The target is non-histone chromosomal protein 6 from Talaromyces marneffei.

Target sequence: MAKEKTTRKAKRGGVEKRKKDPNAPKRGLSAYMFFANENRERVRDENPGIAFGALGRKLGELWKGLSDSERKPYEDKAAADKKRYEDQKATYLAGGDDEEESS

Starting minibinder sequence: GINIHIESYVKDENGNKLYIDEYIYIDDKGNITRMAQVFKPEDEDSDDYYNLLISDEGEVMLTIIKKDSFTYREFDSLKDALESIFQQ

Co-folded model of the target and the binder:
Amino acid sequence: MAKEKTTRKAKRGGVEKRKKDPNAPKRGLSAYMFFANENRERVRDENPGIAFGALGRKLGELWKGLSDSERKPYEDKAAADKKRYEDQKATYLAGGDDEEESS
Amino acid sequence: GINIHIESYVKDENGNKLYIDEYIYIDDKGNITRMAQVFKPEDEDSDDYYNLLISDEGEVMLTIIKKDSFTYREFDSLKDALESIFQQ
Repeated sequence: MAKEKTTRKAKRGGVEKRKKDPNAPKRGLSAYMFFANENRERVRDENPGIAFGALGRKLGELWKGLSDSERKPYEDKAAADKKRYEDQKATYLAGGDDEEESS
Repeated sequence: GINIHIESYVKDENGNKLYIDEYIYIDDKGNITRMAQVFKPEDEDSDDYYNLLISDEGEVMLTIIKKDSFTYREFDSLKDALESIFQQ
């Protein structure tokens, strides 16, 4: 797809799409992000009409209040996702080294 | 549900970059969750996270997660949140 962008270079601070290979692996999610994603709907259901800032603080407070055993499933997901990322990155870089050589 | 991943970046006046990995989740009820992870290129393998929760109105809750700290701040816009991260 041709880029519409003119040859201007002075513009800064804008959001641009990354030009990375779309098959490059994605960085793993934090344990908190697994928690927030899995619990956001329940917190909203339990607190009808909750304002956005209050929702965010509630999720953060709930996360910090978890016991070690309650936090562990999310930590395990994050650890597995980080391992997935590391494994995929190693494979990608091995293949990408070949691709970089050919460029 | 449906997961949408969007990768982007921004630059500041000095050419420093922040990578933005946005995650949009649409559940079976049609509810939309917009979240993002933001990182400096040099911190890609770090255990530190800048996590964003983004409202439909564009409000942002920034959560900064480090080994020994968990803090959060609210911003009226993604732009303001990103400017704050540049200063970290």

All structures and binding outcomes here are computed predictions, with no experiments behind them.

## Positions 10 and 65

Should we expect V10I+I65E to change binding? The binder's V10 rests on target V15, and its I65 on target Y32.

Yes, predicted binding improves, and this mutant becomes the current lead. I10 makes no steady contact here. E65 stays against Y32 and adds hydrogen bonds to target S30 and the backbone of A31 and Y32. A carboxylate suits exposed backbone NH groups, so E65 is the likelier contributor, though neither substitution is tested alone.

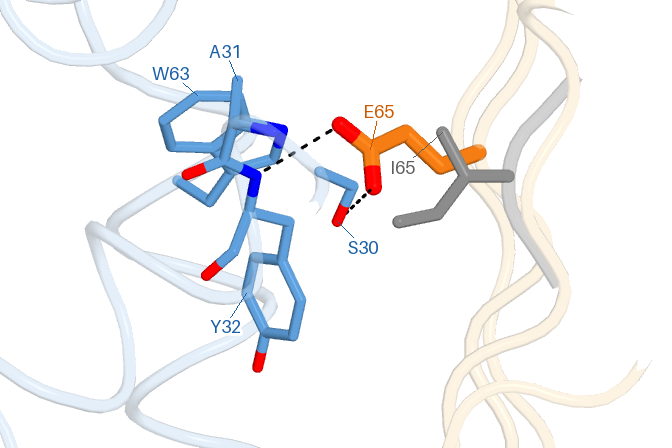
I65E beside target S30, A31 and Y32, with the old side chain gray, the new one orange and target residues blue. These views use one predicted model apiece and draw its polar contacts as dashes; the text follows the consensus of the predictions, so the two can differ.

## Positions 44 and 70

Suppose we introduce E44D+F70E: does predicted binding drop? Binder E44 hydrogen-bonds to target R27 and Y85, while F70 nestles against target Y32, G60, W63 and K64.

Yes, sharply. D44 trades its hydrogen bonds for a salt bridge to target K89, and E70 manages only a hydrogen bond to W63. Putting a charge where a ring covered an aromatic patch is probably the greater cost.

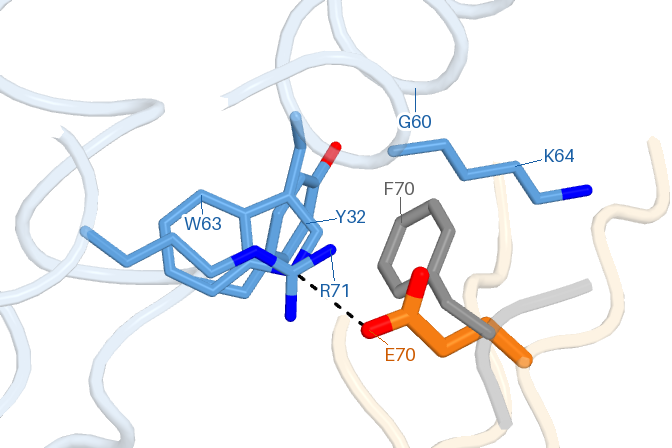
F70E among target Y32, G60, W63 and K64.

## Positions 7 and 74

Does E7M+E74D bind more tightly than the current lead? Binder E7 grazes target K19, and E74 lies against target G53 and R57, forming a salt bridge with the arginine.

No, predicted binding is far weaker, and the complex cannot be modelled with confidence. M7 removes a charge near a basic stretch of the target and D74 has a shorter reach, but no reliable contacts show whether either matters.

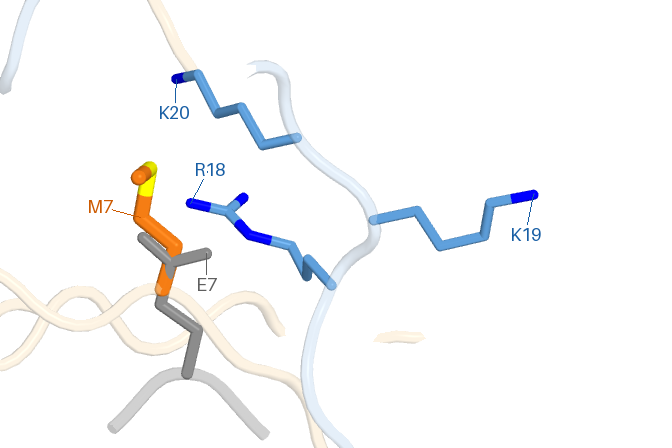
E7M near target R18, K19 and K20.

## Positions 55 and 65

Is S55W+E65K a good idea for binding? Binder S55 touches target F52, and E65 hydrogen-bonds to target S30, A31 and Y32.

The prediction says no: binding falls steeply, with no trustworthy pose. Lysine cannot accept hydrogen bonds as glutamate does, and tryptophan may crowd F52. Either could be responsible.

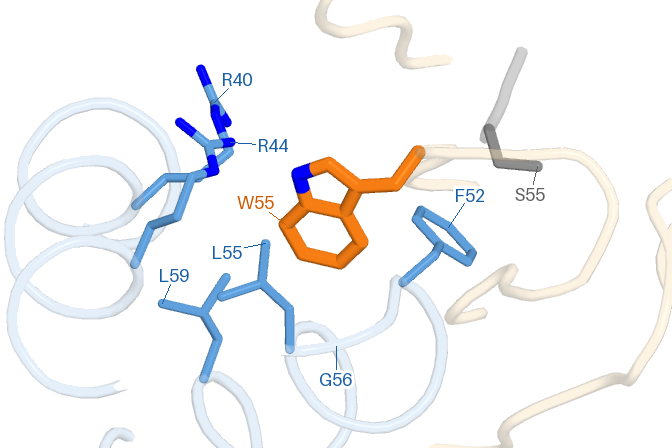
S55W laid onto the current lead's pose, near target R40, R44 and F52.

## Positions 59 and 83

Would E59S+E83Q mature affinity? Binder E59 leans on target F52, while E83, in the binder's helix, has no steady partner.

No, predicted affinity stays flat, so the lead is kept. S59 only brushes F52, and Q83 also stays clear of the target. The long acidic side chain at 59 appears dispensable.

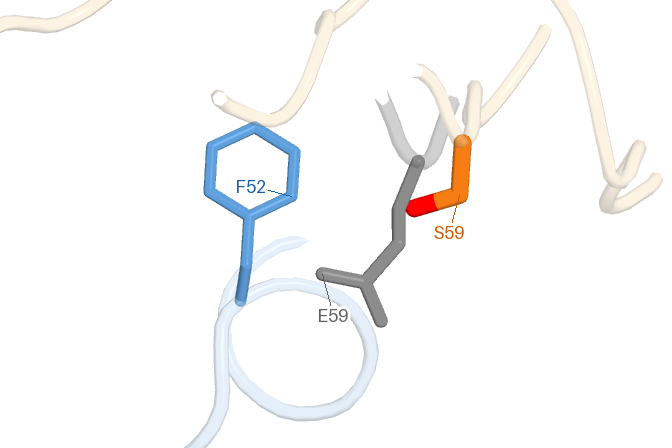
E59S beside target F52.

## Positions 36 and 74

What should we expect from A36Y+E74D? Binder A36 just reaches target M33, and E74 contacts target G53 and pairs with R57.

Predicted binding is much weaker. The binder shifts, Y36 finds no steady partner, and binder Q37 loses its packing on M33, although D74 keeps the salt bridge. Tyrosine's bulk may disturb the fit, but D74 has now appeared in two poor mutants and remains a suspect.

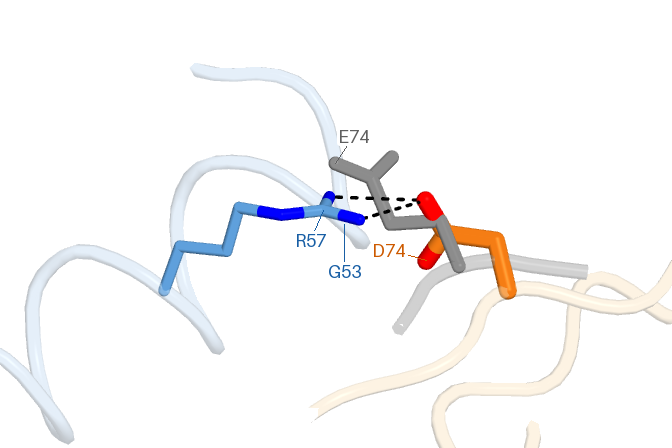
E74D next to target G53 and R57.

## Positions 37 and 54

Will Q37M+I54L leave binding intact? Binder Q37 hydrogen-bonds to the backbone of target G28 and S30 and lies against L29 and M33. Binder I54 skims target F52.

No, predicted binding is far worse, and no dependable pose emerges. Methionine is similar in size to glutamine but lacks its amide. Losing those backbone hydrogen bonds is a plausible cause, although L54 may contribute.

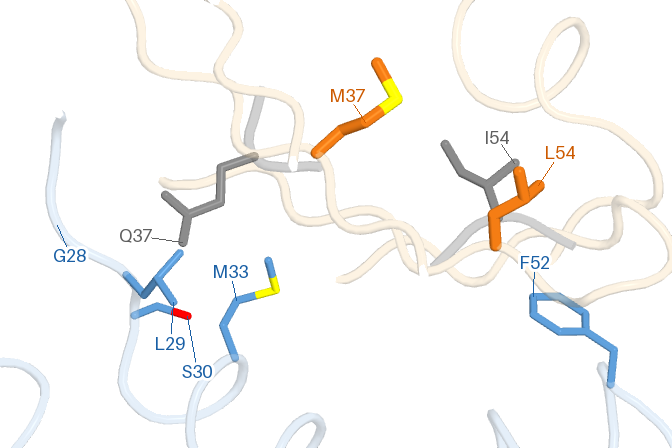
Q37M+I54L laid onto the current lead's pose, with target G28, L29, S30, M33 and F52.

## Positions 25 and 63

If we make Y25H+T63Y, is binding predicted to fall? Binder Y25 has no steady contact, and T63 sits against target Y32.

No, it is predicted to rise, and both substitutions join the current lead. Y63 packs against target Y32 and G56, hydrogen-bonding to Y32 and the G56 backbone. Glycine leaves room on a helix surface that a large ring can fill, which may explain the gain.

H25 only grazes target E41, but salt bridges also appear from binder K29 to target D45 and from binder E44 to target K89, so the credit is uncertain.

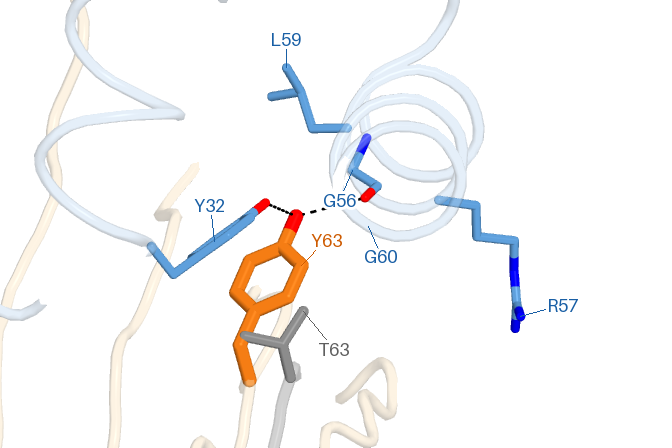
T63Y beside target Y32 and G56.

## Positions 39 and 74

Does F39Y+E74Q show higher affinity than the current lead? Binder F39 lies on target R27, and E74 now has only glancing contact with target G53 and R57.

No, predicted affinity is comparable, and neither substitution is kept. Y39 preserves the ring against R27, while Q74 hydrogen-bonds to R57. A negative charge at 74 seems unnecessary in this lead.

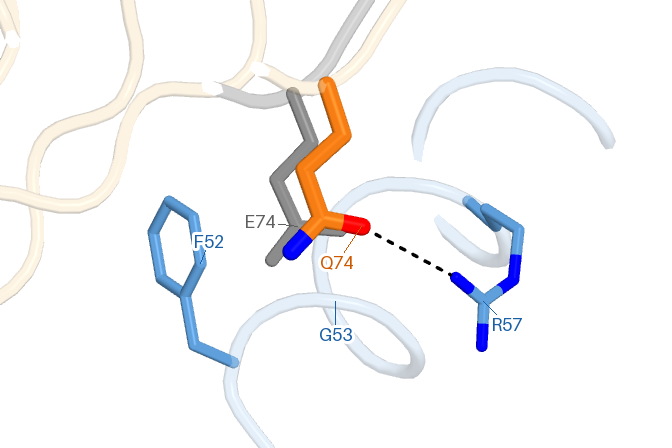
E74Q near target F52, G53 and R57.

## Positions 11 and 35

Is K11E+M35F a good move or a bad one? Binder K11 skims target residues G13 to E16, and M35 rests on target M33 and A36.

Neither: predicted binding holds steady, and the lead stands. E11 has no steady partner, while F35 touches target L29, M33 and N37. Binder Y23 loses its contact with M33, and binder T33 its hydrogen bond to target R40, so the larger ring may simply exchange one set of contacts for another.

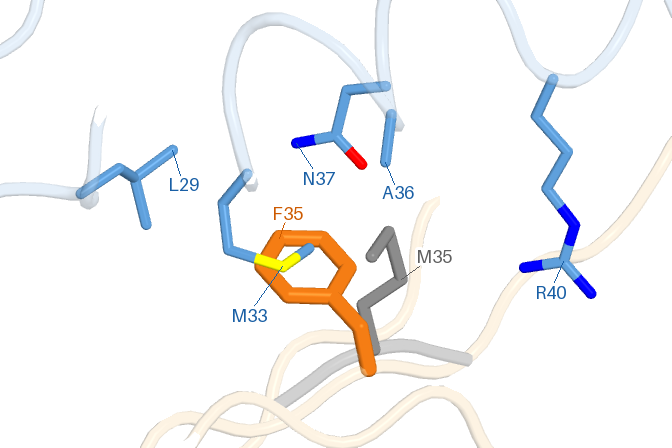
M35F among target L29, M33, A36 and N37.

## Positions 11 and 74

Would K11E+E74L count as affinity maturation? Both original binder residues make only light contact, K11 with target G13 to E16, and E74 with target G53 and R57.

No, predicted affinity is about the same, so the lead is unchanged. E11 brushes target V15, and L74 settles against target F52 and G53. Position 74 apparently accepts hydrophobic packing as well as a polar contact, with no net gain.

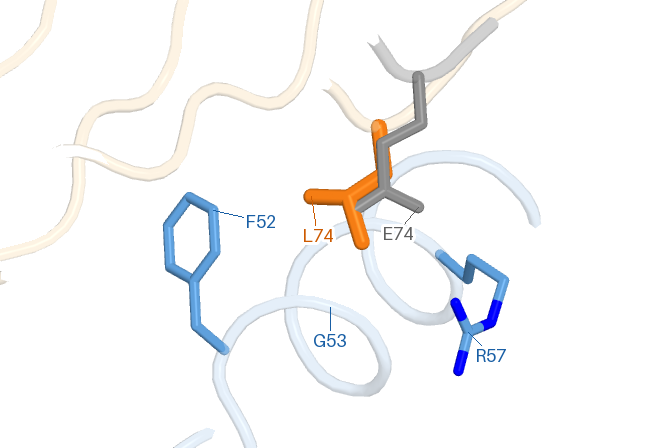
L74, from E74L, with target F52, G53 and R57.

## Positions 19 and 44

What is the likely result of Y19F+E44D? Binder Y19 touches target K20. Binder E44 lies against target R27, hydrogen-bonds to Y85 and forms a salt bridge with K89.

Binding is predicted to stay level, and the lead is retained. F19 rests on target R18 instead, while D44 pairs with both R27 and K89 and keeps the Y85 bond. A shorter acid can apparently serve here, which adds to the suspicion that F70E drove the earlier E44D+F70E loss.

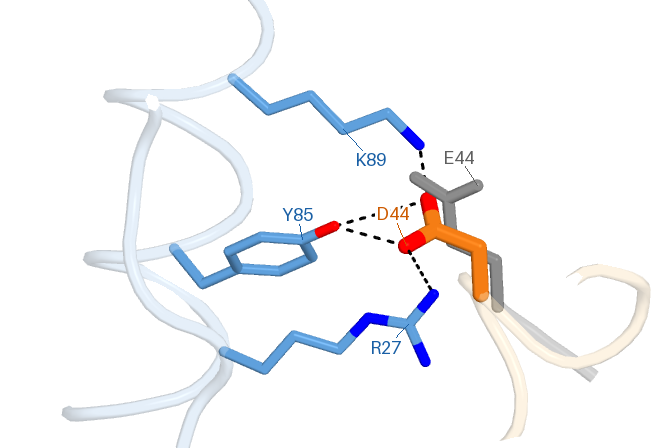
E44D with target R27, Y85 and K89.

## Positions 53 and 63

Should L53E+Y63R leave binding as it is? Binder L53 packs against target F52, and Y63 both packs and hydrogen-bonds with target Y32 and G56.

No, predicted binding drops a long way. Yet E53 still touches F52 and gains a salt bridge to target R40, while R63 keeps both hydrogen bonds. The contacts explain little, though R63 no longer packs on G56 and binder T33 loses its bond to R40. Burying two charges near aromatic rings may be costly.

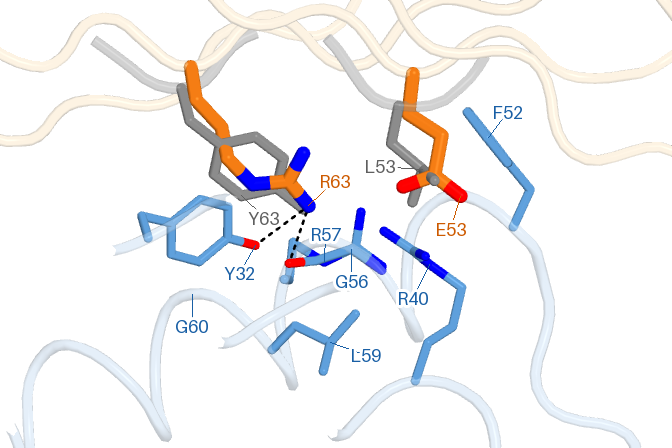
L53E+Y63R with target Y32, R40, F52 and G56.

## Positions 44 and 45

Assume we introduce E44K+D45G: does predicted binding decline? Binder E44 engages target R27, Y85 and K89, and the backbone of binder D45 hydrogen-bonds to target K82.

Yes, considerably. K44 barely reaches R27, and G45 only brushes R27 and K82. The loop loses two acids and gains a positive charge opposite a basic patch, a likely mismatch. Glycine may also loosen it.

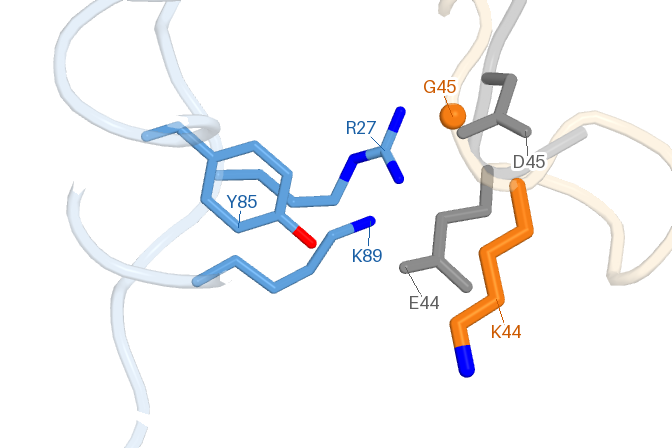
E44K+D45G facing target R27, Y85 and K89.

## Positions 44 and 59

Does E44D+E59K improve on the current lead's affinity? Binder E44 contacts target R27, Y85 and K89, and E59 rests against target F52.

No, predicted affinity is greatly reduced. The pose moves, leaving neither new residue a steady contact. Since D44 is tolerated alongside F19, K59 is the likelier cause. Serine was acceptable at 59 in an earlier lead, so the trouble may be an added positive charge facing a basic target.

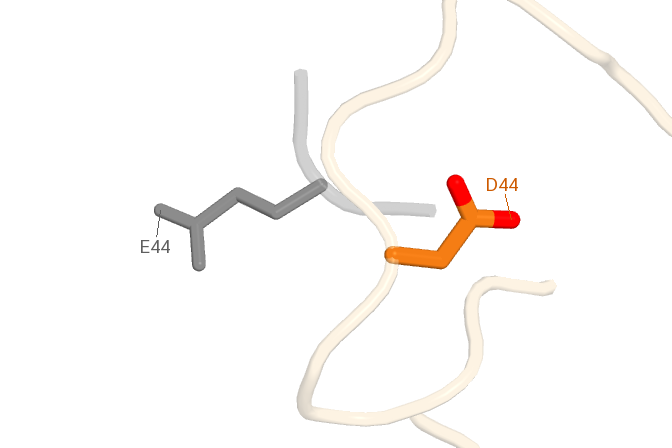
E44D with the old binder laid onto the new pose, and no target residue near enough to draw.

## Positions 11 and 13

Is K11L+E13S helpful or harmful for binding? Binder K11 lightly touches target G13 to E16, and E13 has no steady partner.

Neither, according to the prediction, so the lead stays. L11 grazes target R12 and G13, and S13 grazes R12. This edge of the binder seems too loosely engaged for its side chains to matter much.

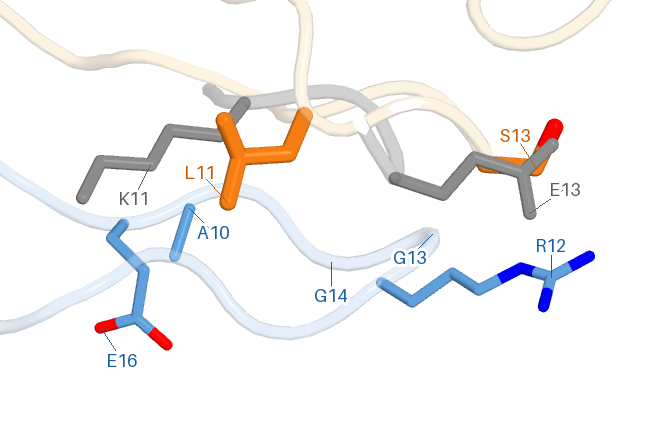
K11L+E13S near target R12, G13 and G14.

## Positions 34 and 70

Would R34F+F70H be an affinity-maturing change? Binder R34 makes no steady contact, while F70 packs against target Y32, G60, W63 and K64.

No, predicted affinity erodes badly. The binder shifts, F34 barely meets target F52, and H70 has no steady contact. Binder Y63 also loses its hydrogen bond to Y32. Both polar replacements of F70 accompany large losses, suggesting that this patch needs a hydrophobic partner, though neither is tested alone.

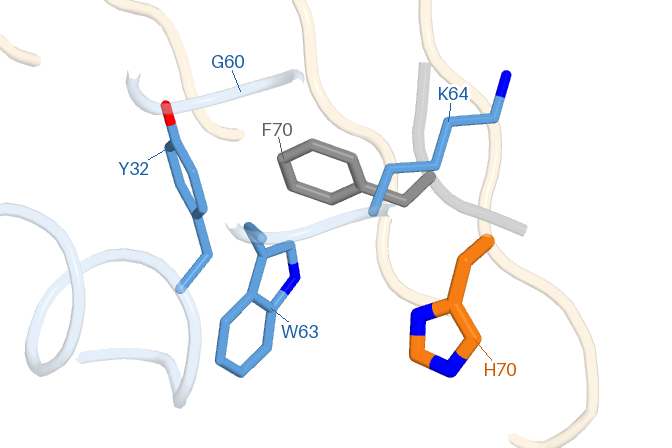
F70H with target Y32, G60, W63 and K64.

## What this target wants

The best design carries V10I+Y25H+T63Y+I65E. Its interface is modelled with confidence, and its predicted binding is far better than that of the starting design.

Final sequence: GINIHIESYIKDENGNKLYIDEYIHIDDKGNITRMAQVFKPEDEDSDDYYNLLISDEGEVMLYIEKKDSFTYREFDSLKDALESIFQQ

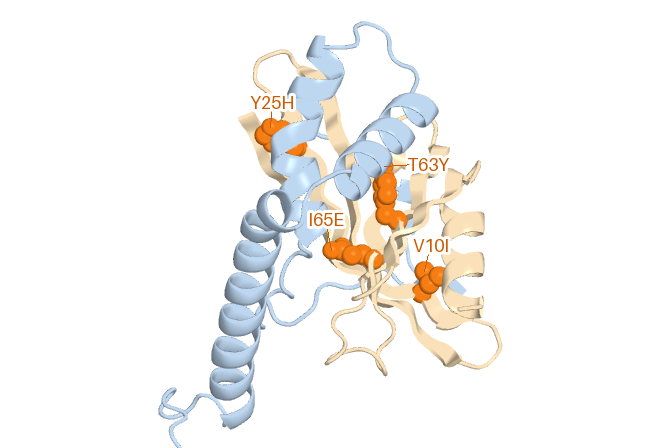
The final complex, with the target pale blue, the binder pale orange and side chains that differ from the start as orange spheres.

The predictions favor a binder sheet that surrounds target Y32 with well-matched side chains: tyrosine at 63 to fill the space over target G56, glutamate at 65 to hydrogen-bond with target S30 to Y32, and phenylalanine at 70 to cover target G60 and W63. They also favor keeping binder Q37 for the backbone of target G28 and S30, leucine at 53 and a small residue at 55 beside target F52, and an acidic loop at 44 to 47 opposite target R27, K82 and K89.

Binder positions 11 and 13 look permissive. Position 35 accepts methionine or phenylalanine, 39 phenylalanine or tyrosine, and 74 glutamate, glutamine or leucine.

The predictions argue against positive charge at binder positions 44, 59, 63 and 65, polar residues at 70, an acid at 53, bulky rings at 36 and 55, and aspartate at 74. Because every mutant pairs two substitutions, each of these preferences remains an inference.